Student: The binder covers a largely helical, hydrophobic surface of a lysophospholipase L1-like esterase, along with nearby loops.

The target sequence is MFLLRREARERTTPIGALHRAVTRWGEAERSSSRVAFRRWCDGVAYVDVQARTYADFWNRQNEQALTADGPLWVVLGDSTAQGLGASSPLHGYVGQVLRALRSTGTPWRVLNLSRSGAQTRHVLDDQLPLMDGLQPALVTCGIGTNDILGTPPKRFRDHLRQVIDRLPSSSVVMDLTVPDRFWRVGGAISPYVTSVNQLIGSTALERGLPVAEVSRYARPPWRGLLAADNFHPNNFGYRQHADALRAALPAVLLQRGISAKLSVAGAPGPRQPTPARVVRPDGVRREVGG

The starting minibinder is NYFSKPLKLFFKFKDSGNVSDLKKSLKKMSSKDKEEFLVMLFLYINMNGGGSKSSPSSYEEIVDIILEFYDEDDDELKEFFLDFF

Backbone model:
Amino acid sequence: MFLLRREARERTTPIGALHRAVTRWGEAERSSSRVAFRRWCDGVAYVDVQARTYADFWNRQNEQALTADGPLWVVLGDSTAQGLGASSPLHGYVGQVLRALRSTGTPWRVLNLSRSGAQTRHVLDDQLPLMDGLQPALVTCGIGTNDILGTPPKRFRDHLRQVIDRLPSSSVVMDLTVPDRFWRVGGAISPYVTSVNQLIGSTALERGLPVAEVSRYARPPWRGLLAADNFHPNNFGYRQHADALRAALPAVLLQRGISAKLSVAGAPGPRQPTPARVVRPDGVRREVGG
Amino acid sequence: NYFSKPLKLFFKFKDSGNVSDLKKSLKKMSSKDKEEFLVMLFLYINMNGGGSKSSPSSYEEIVDIILEFYDEDDDELKEFFLDFF
Repeated sequence: MFLLRREARERTTPIGALHRAVTRWGEAERSSSRVAFRRWCDGVAYVDVQARTYADFWNRQNEQALTADGPLWVVLGDSTAQGLGASSPLHGYVGQVLRALRSTGTPWRVLNLSRSGAQTRHVLDDQLPLMDGLQPALVTCGIGTNDILGTPPKRFRDHLRQVIDRLPSSSVVMDLTVPDRFWRVGGAISPYVTSVNQLIGSTALERGLPVAEVSRYARPPWRGLLAADNFHPNNFGYRQHADALRAALPAVLLQRGISAKLSVAGAPGPRQPTPARVVRPDGVRREVGG
Repeated sequence: NYFSKPLKLFFKFKDSGNVSDLKKSLKKMSSKDKEEFLVMLFLYINMNGGGSKSSPSSYEEIVDIILEFYDEDDDELKEFFLDFF
């Protein structure tokens, strides 16, 4: 009975479908290509386990950030903001940039509202509302990778504009990694991703927001820069993202002696999140009735 | 126009859900275009791991398509799979 329930749950998820494929391949043929495919599937499963663990880490960190002093950095986005693929949540680009911000002596806090698998619609519906009543000294938003193949192009463009239009003036917009020769065959989607990055750039310019050009910093060759799923960055791949973000930060944020002024501007207001929208330690957004 | 032939086919498939038409179209494609489409399927599975509510049958059919193409283009796809994974 329990095995049948587990099997049924696996059949209803993308990871479950992948596990079934690996089993069928392993039973049908033992070749070097099938061994390599099995290794990739194991890597995908490993990173999927990280998603829950890293979300739990950020949920705990967020609880501390809401009560601490210091300038507030709000992070919007997806699994790359969560640090999936890195050896720890703090070895992703958020942790790397946070260390740089703190190296000036300024006691920066981070509220990481990102979620693995998030699309532009999730930033609009779930993440941006959690910023209500906050006074962040810095906001960063890296979103859209999961929309490339997951959202109809006209809707993706519309949602992406809406996200950027709703960002506060203290925001930096991160563009998307272009999968140039991604495993030597990524050329089919690279022009589309480039057109999306042009939209990010033009929309950010209309808002007077700086752009962190991940597309310029995160470049091939990809060997040694990706996690075991051949999709998420590893620690070294995240350095490219961190370098892009640091290059786009307002220079004042990296200067000594500014911390007291930024601390007042970024302190949490008396605003308390509504219970329905508080990020829970389990990573589930809760709304009344939903 | 920034939509490649495999990318146009991918979006048509997402709109229709018609696996039979997809298979017919893929059989007519070059090995390079088939490889590009397979990469899109792999990326799509990765991208949907956290937020998809798609039916289980659509993911199983996507995986079965991947396995079917592996068998049709042995030498080139074997080399592709070894390099990809």

How should I read the outcomes?

Tutor: The structures are computed, so every effect on binding is a prediction rather than a measurement.

Student: What does tyrosine in place of the binder's Gly50 do?

Tutor: It gives a better predicted binder and becomes the running best. Glycine only grazes target Ser116 and Gly117. Tyrosine lies against target Val44, Val47, Asp48 and His232 and hydrogen-bonds to Asp229, so a ring with a polar tip seems to suit this mixed surface.

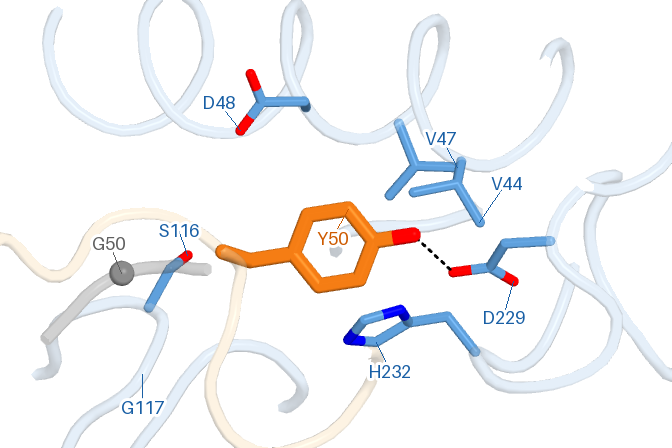
Tyrosine (new, orange) replaces Gly50 (old, gray) near target Val44, Asp229 and His232 (blue). Each close-up shows one of several predicted models, with close polar atoms joined by dashes; the description keeps to bonds found in a majority of the models.

Student: What about glutamine for Phe42, leucine for Met47 and phenylalanine for Tyr70?

Tutor: Together they are computed to be strongly unfavorable. Position 42 keeps target Trp40 but loses Phe37, position 47 trades target Thr145 for Asn146, and position 70 trades target Arg34 for Phe37. Losing aromatic packing at 42 may hurt, but no substitution is isolated.

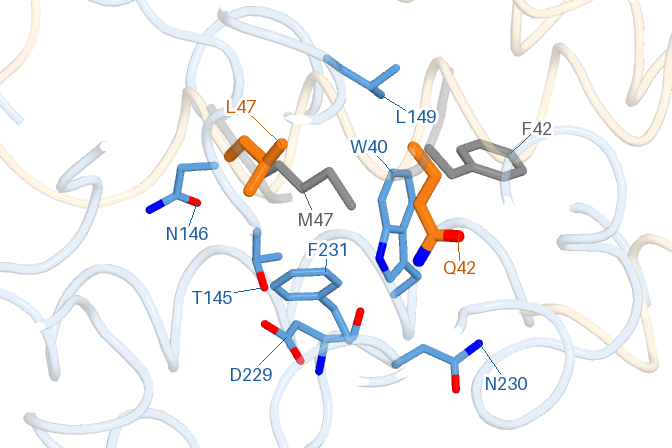
Leucine replaces Met47 and glutamine replaces Phe42, near target Trp40, Leu149 and Phe231.

Student: And lysine in place of Asn46?

Tutor: That is predicted to be severely damaging. Lysine keeps target Phe231 and adds Trp40 and Val44, but the binder repositions and its Met47 leaves target Thr145. A charge among these hydrophobic groups is plausibly costly.

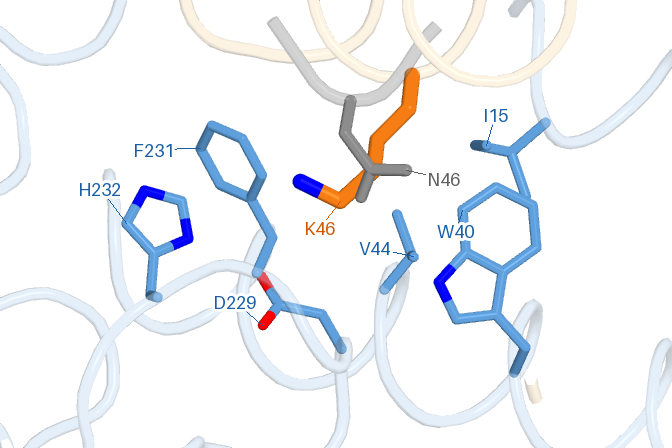
Lysine replaces Asn46 beside target Trp40, Val44 and Phe231.

Student: How about asparagine for Gly51, glutamate for Leu67 and arginine for Glu79?

Tutor: The set is predicted to be tolerated, without gain, and is not kept. Position 67 stays on target Trp25 and exchanges Phe37 for a salt bridge to Arg24, perhaps an even trade. Neither of the other new residues holds a lasting contact.

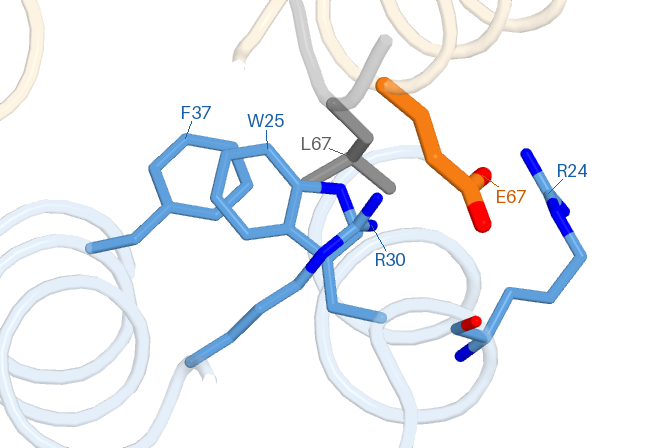
Glutamate replaces Leu67 near target Arg24, Trp25 and Phe37.

Student: What happens with valine in place of Tyr44?

Tutor: This variant is a poorer predicted binder. Both residues touch target Leu149, so the contacts alone do not explain the loss.

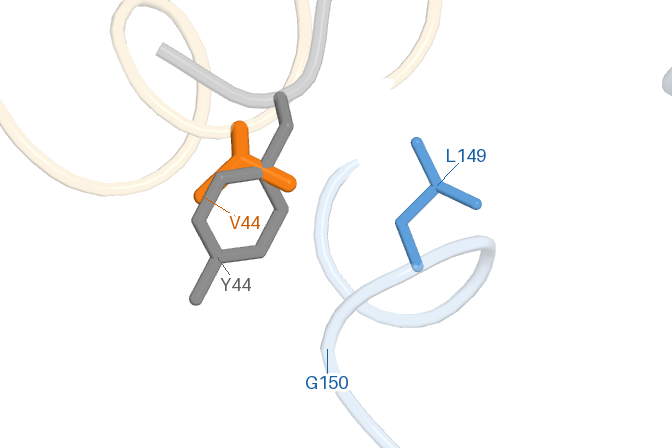
Valine replaces Tyr44 near target Leu149 and Gly150.

Student: And alanine in place of Leu7?

Tutor: It is computed to be unfavorable. Leucine rests against target Tyr192, which alanine cannot reach. Binder Phe3 and Phe11 also lose target Pro153, suggesting that leucine supports the surrounding hydrophobic cluster.

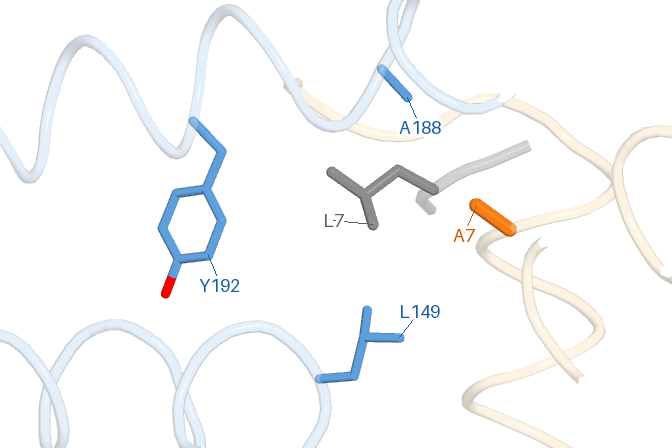
Alanine replaces Leu7 near target Ala188 and Tyr192.

Student: What about serine in place of Tyr50?

Tutor: Serine is predicted to be damaging. It merely brushes target Asp48 and Ala51, giving up the ring's packing and the hydrogen bond to Asp229. A hydroxyl without that reach appears insufficient.

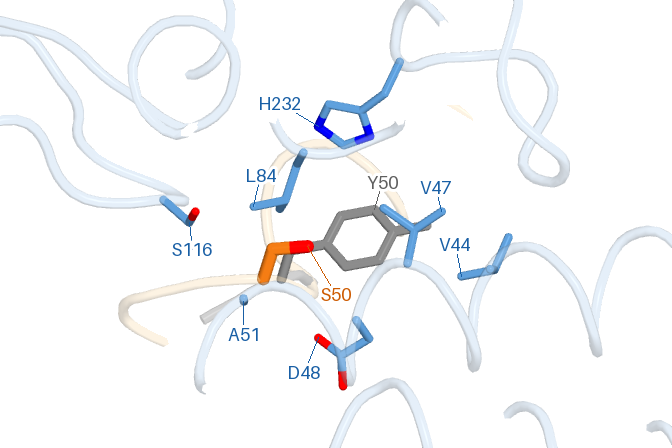
Serine replaces Tyr50 near target Val44, Asp48 and His232.

Student: Does methionine in place of Ser55 change anything?

Tutor: It makes a poorer predicted binder. Serine skims target Pro14, while methionine finds no stable partner. A hydrophobic side chain left exposed could be the cost, though the contacts say little.

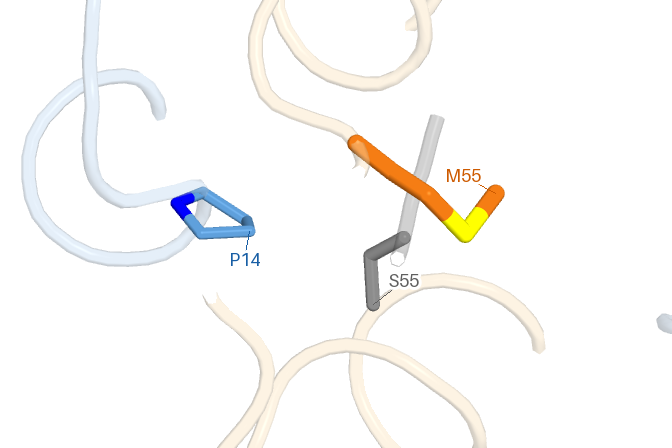
Methionine replaces Ser55 near target Pro14.

Student: What of lysine for Tyr50, alanine for Asp71 and threonine for Lys78?

Tutor: The combination is computed to be unfavorable. The binder moves, position 50 loses its target contacts, and position 71 gives up a salt bridge to target Arg34, although Thr78 hydrogen-bonds to target Ser33. Losing tyrosine probably contributes, given the serine variant.

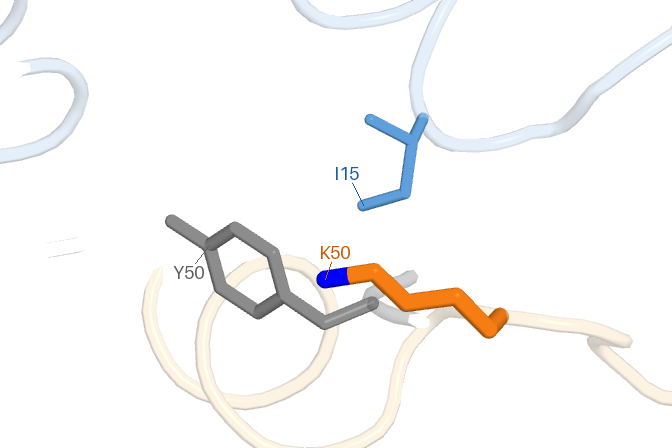
Lysine replaces Tyr50 near target Ile15, with the old binder overlaid on the new pose.

Student: And glutamine for Asn46, alanine for Gly49 and asparagine for Lys78?

Tutor: These give a far better predicted binder, the new running best. As the binder resettles, Gln46 keeps target Phe231, adds Trp40 and Val44, and hydrogen-bonds to the Asp229 backbone. Lysine reached the same hydrophobic residues without that bond, so a neutral amide may fit better. Ala49 sits against target Pro14 and Ile15, which glycine only skimmed, and Asn78 gains a hydrogen bond to target Ser33. The credit belongs to the group.

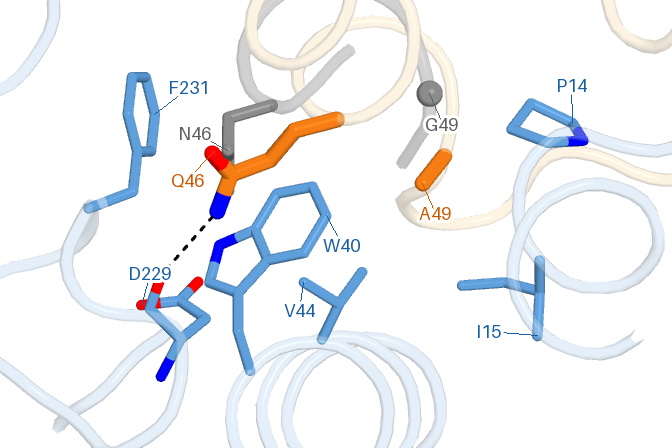
Glutamine replaces Asn46 and alanine replaces Gly49, near target Pro14, Ile15, Trp40 and Asp229.

Student: What about leucine for Ile45, tryptophan for Asp64 and isoleucine for Phe85?

Tutor: The trio is predicted to be damaging. The binder shifts, position 45 loosens from target Pro14 and Leu18, and position 64 swaps its salt bridge with target Arg24 for packing against Ala21 and Arg24. Ile85 retains phenylalanine's partners, including target Phe37 and Trp40. Any of the three could be responsible.

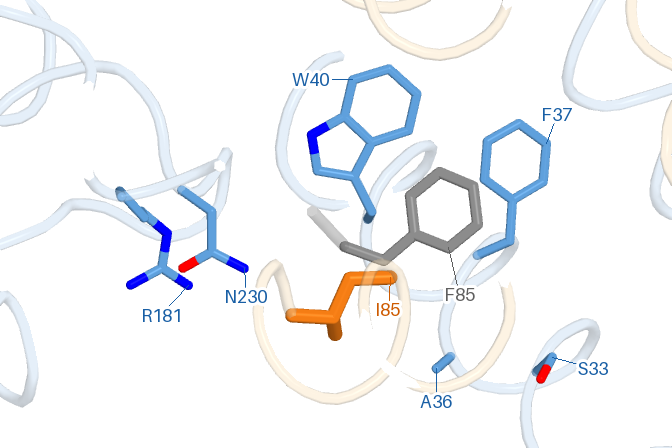
Isoleucine replaces Phe85 beside target Ala36, Phe37 and Trp40.

Student: How do tyrosine for Phe10, arginine for Met40 and isoleucine for Leu67 fare?

Tutor: They yield a much poorer predicted binder. In an altered pose, positions 10 and 40 both leave target Leu149, with arginine meeting Ile189 instead, and position 67 keeps target Trp25 but loses Arg24. Added polarity around Leu149 is a possible cause.

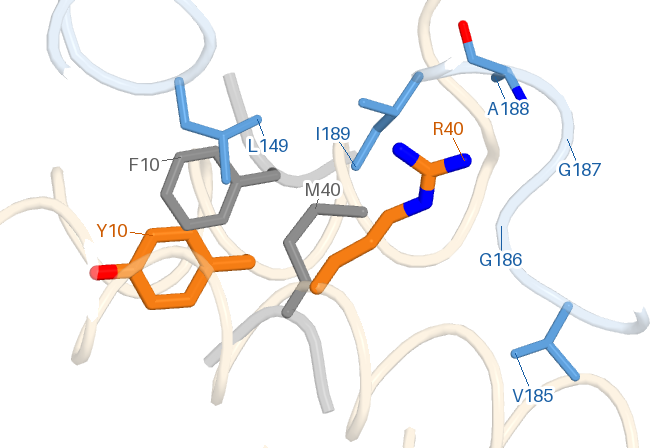
Arginine replaces Met40 and tyrosine replaces Phe10, near target Leu149 and Ile189.

Student: And aspartate in place of Glu72?

Tutor: It is computed to be about neutral, so the running best stands. A salt bridge to target Arg34 gives way to packing and a backbone hydrogen bond with Arg30, which may compensate.

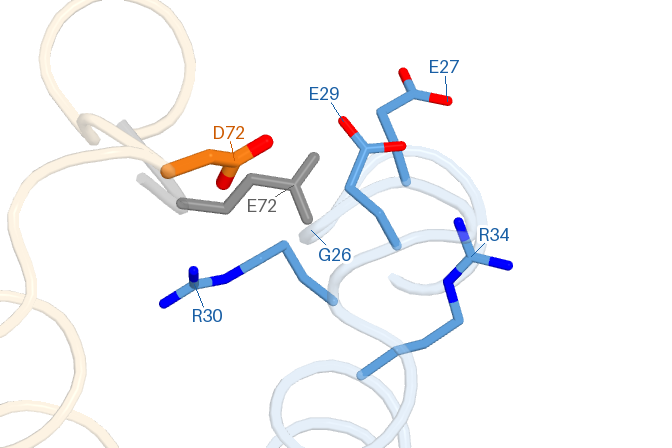
Aspartate replaces Glu72 near target Arg30 and Arg34.

Student: What about phenylalanine for Pro6, methionine for Ile45 and lysine for Tyr59?

Tutor: That variant is predicted to be heavily damaging. The binder is displaced: position 6 leaves target Ala188, position 45 loses target Pro14 and Leu18, and position 59 also loses Pro14. Uncovering these nonpolar spots may explain it, though the effects cannot be separated.

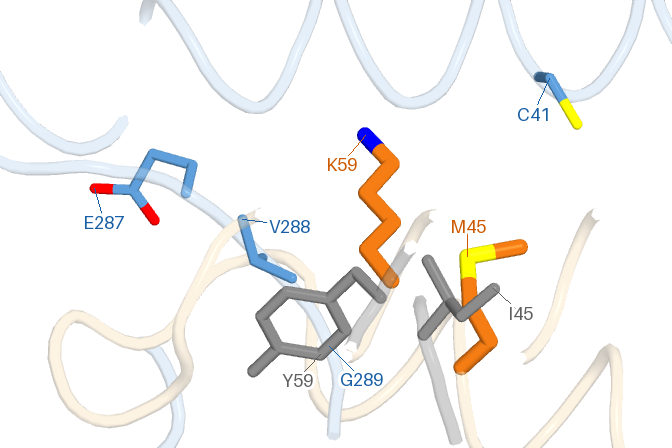
Lysine replaces Tyr59 and methionine replaces Ile45, with target Cys41 and Val288 shown and the old binder overlaid on the new pose.

Student: And phenylalanine for Tyr2, glutamine for Tyr44 and phenylalanine for Glu60?

Tutor: Predicted binding is essentially unchanged, and they are not kept. The binder moves, and position 2 leaves target Pro191, Tyr192 and Ser195. Gln44 still touches target Leu149, while position 60 trades a salt bridge with target Arg20 for contact with Leu18. Gains and losses may cancel.

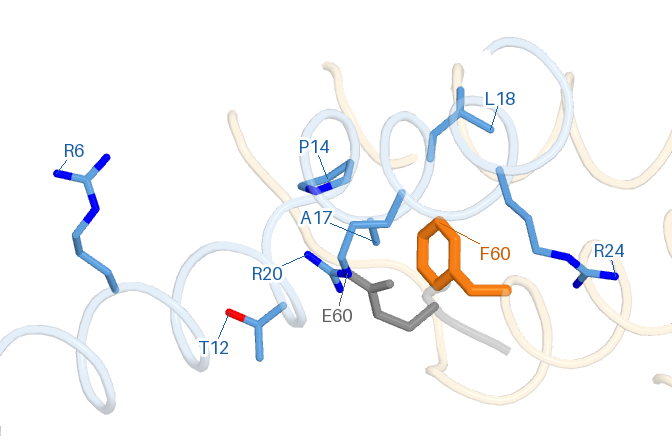
Phenylalanine replaces Glu60 near target Ala17, Leu18 and Arg20.

Student: Which design is best overall?

Tutor: The one carrying Gln46, Ala49, Tyr50 and Asn78. It is a far better predicted binder than the start, with a confidently modeled interface.

Its sequence is NYFSKPLKLFFKFKDSGNVSDLKKSLKKMSSKDKEEFLVMLFLYIQMNAYGSKSSPSSYEEIVDIILEFYDEDDDELNEFFLDFF

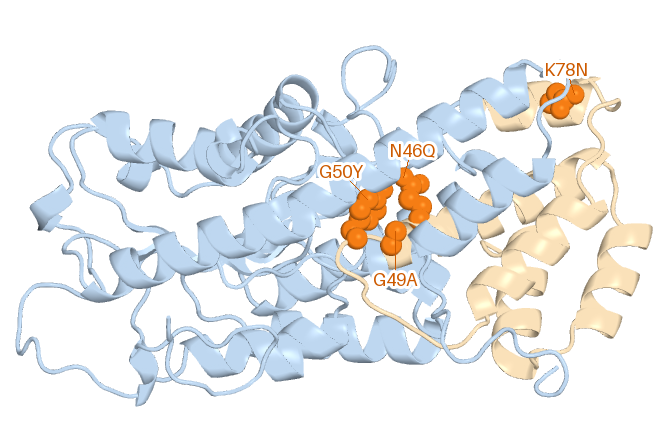
The final complex shows the target in pale blue and the binder in pale orange, with changed side chains as orange spheres.

Student: So what does this target want?

Tutor: The predictions favor tyrosine at binder position 50, reaching target Val44, His232 and Asp229, and leucine at 7 against target Tyr192. As a group, they favor glutamine at 46 beside target Trp40, alanine at 49 against target Pro14, and asparagine at 78 bonding to target Ser33.

With less certainty, since the evidence comes from combined substitutions, they favor keeping hydrophobic side chains at binder positions 10, 40 and 47 around target Leu149, an aromatic at 42 against target Phe37 and Trp40, and Ile45 and Tyr59 over target Pro14.

They disfavor lysine at 46, small residues at 7 or 50, valine at 44 and methionine at 55. Individual salt bridges from binder positions 60 and 72 appear replaceable, whereas extra contacts alone do not guarantee better predicted binding.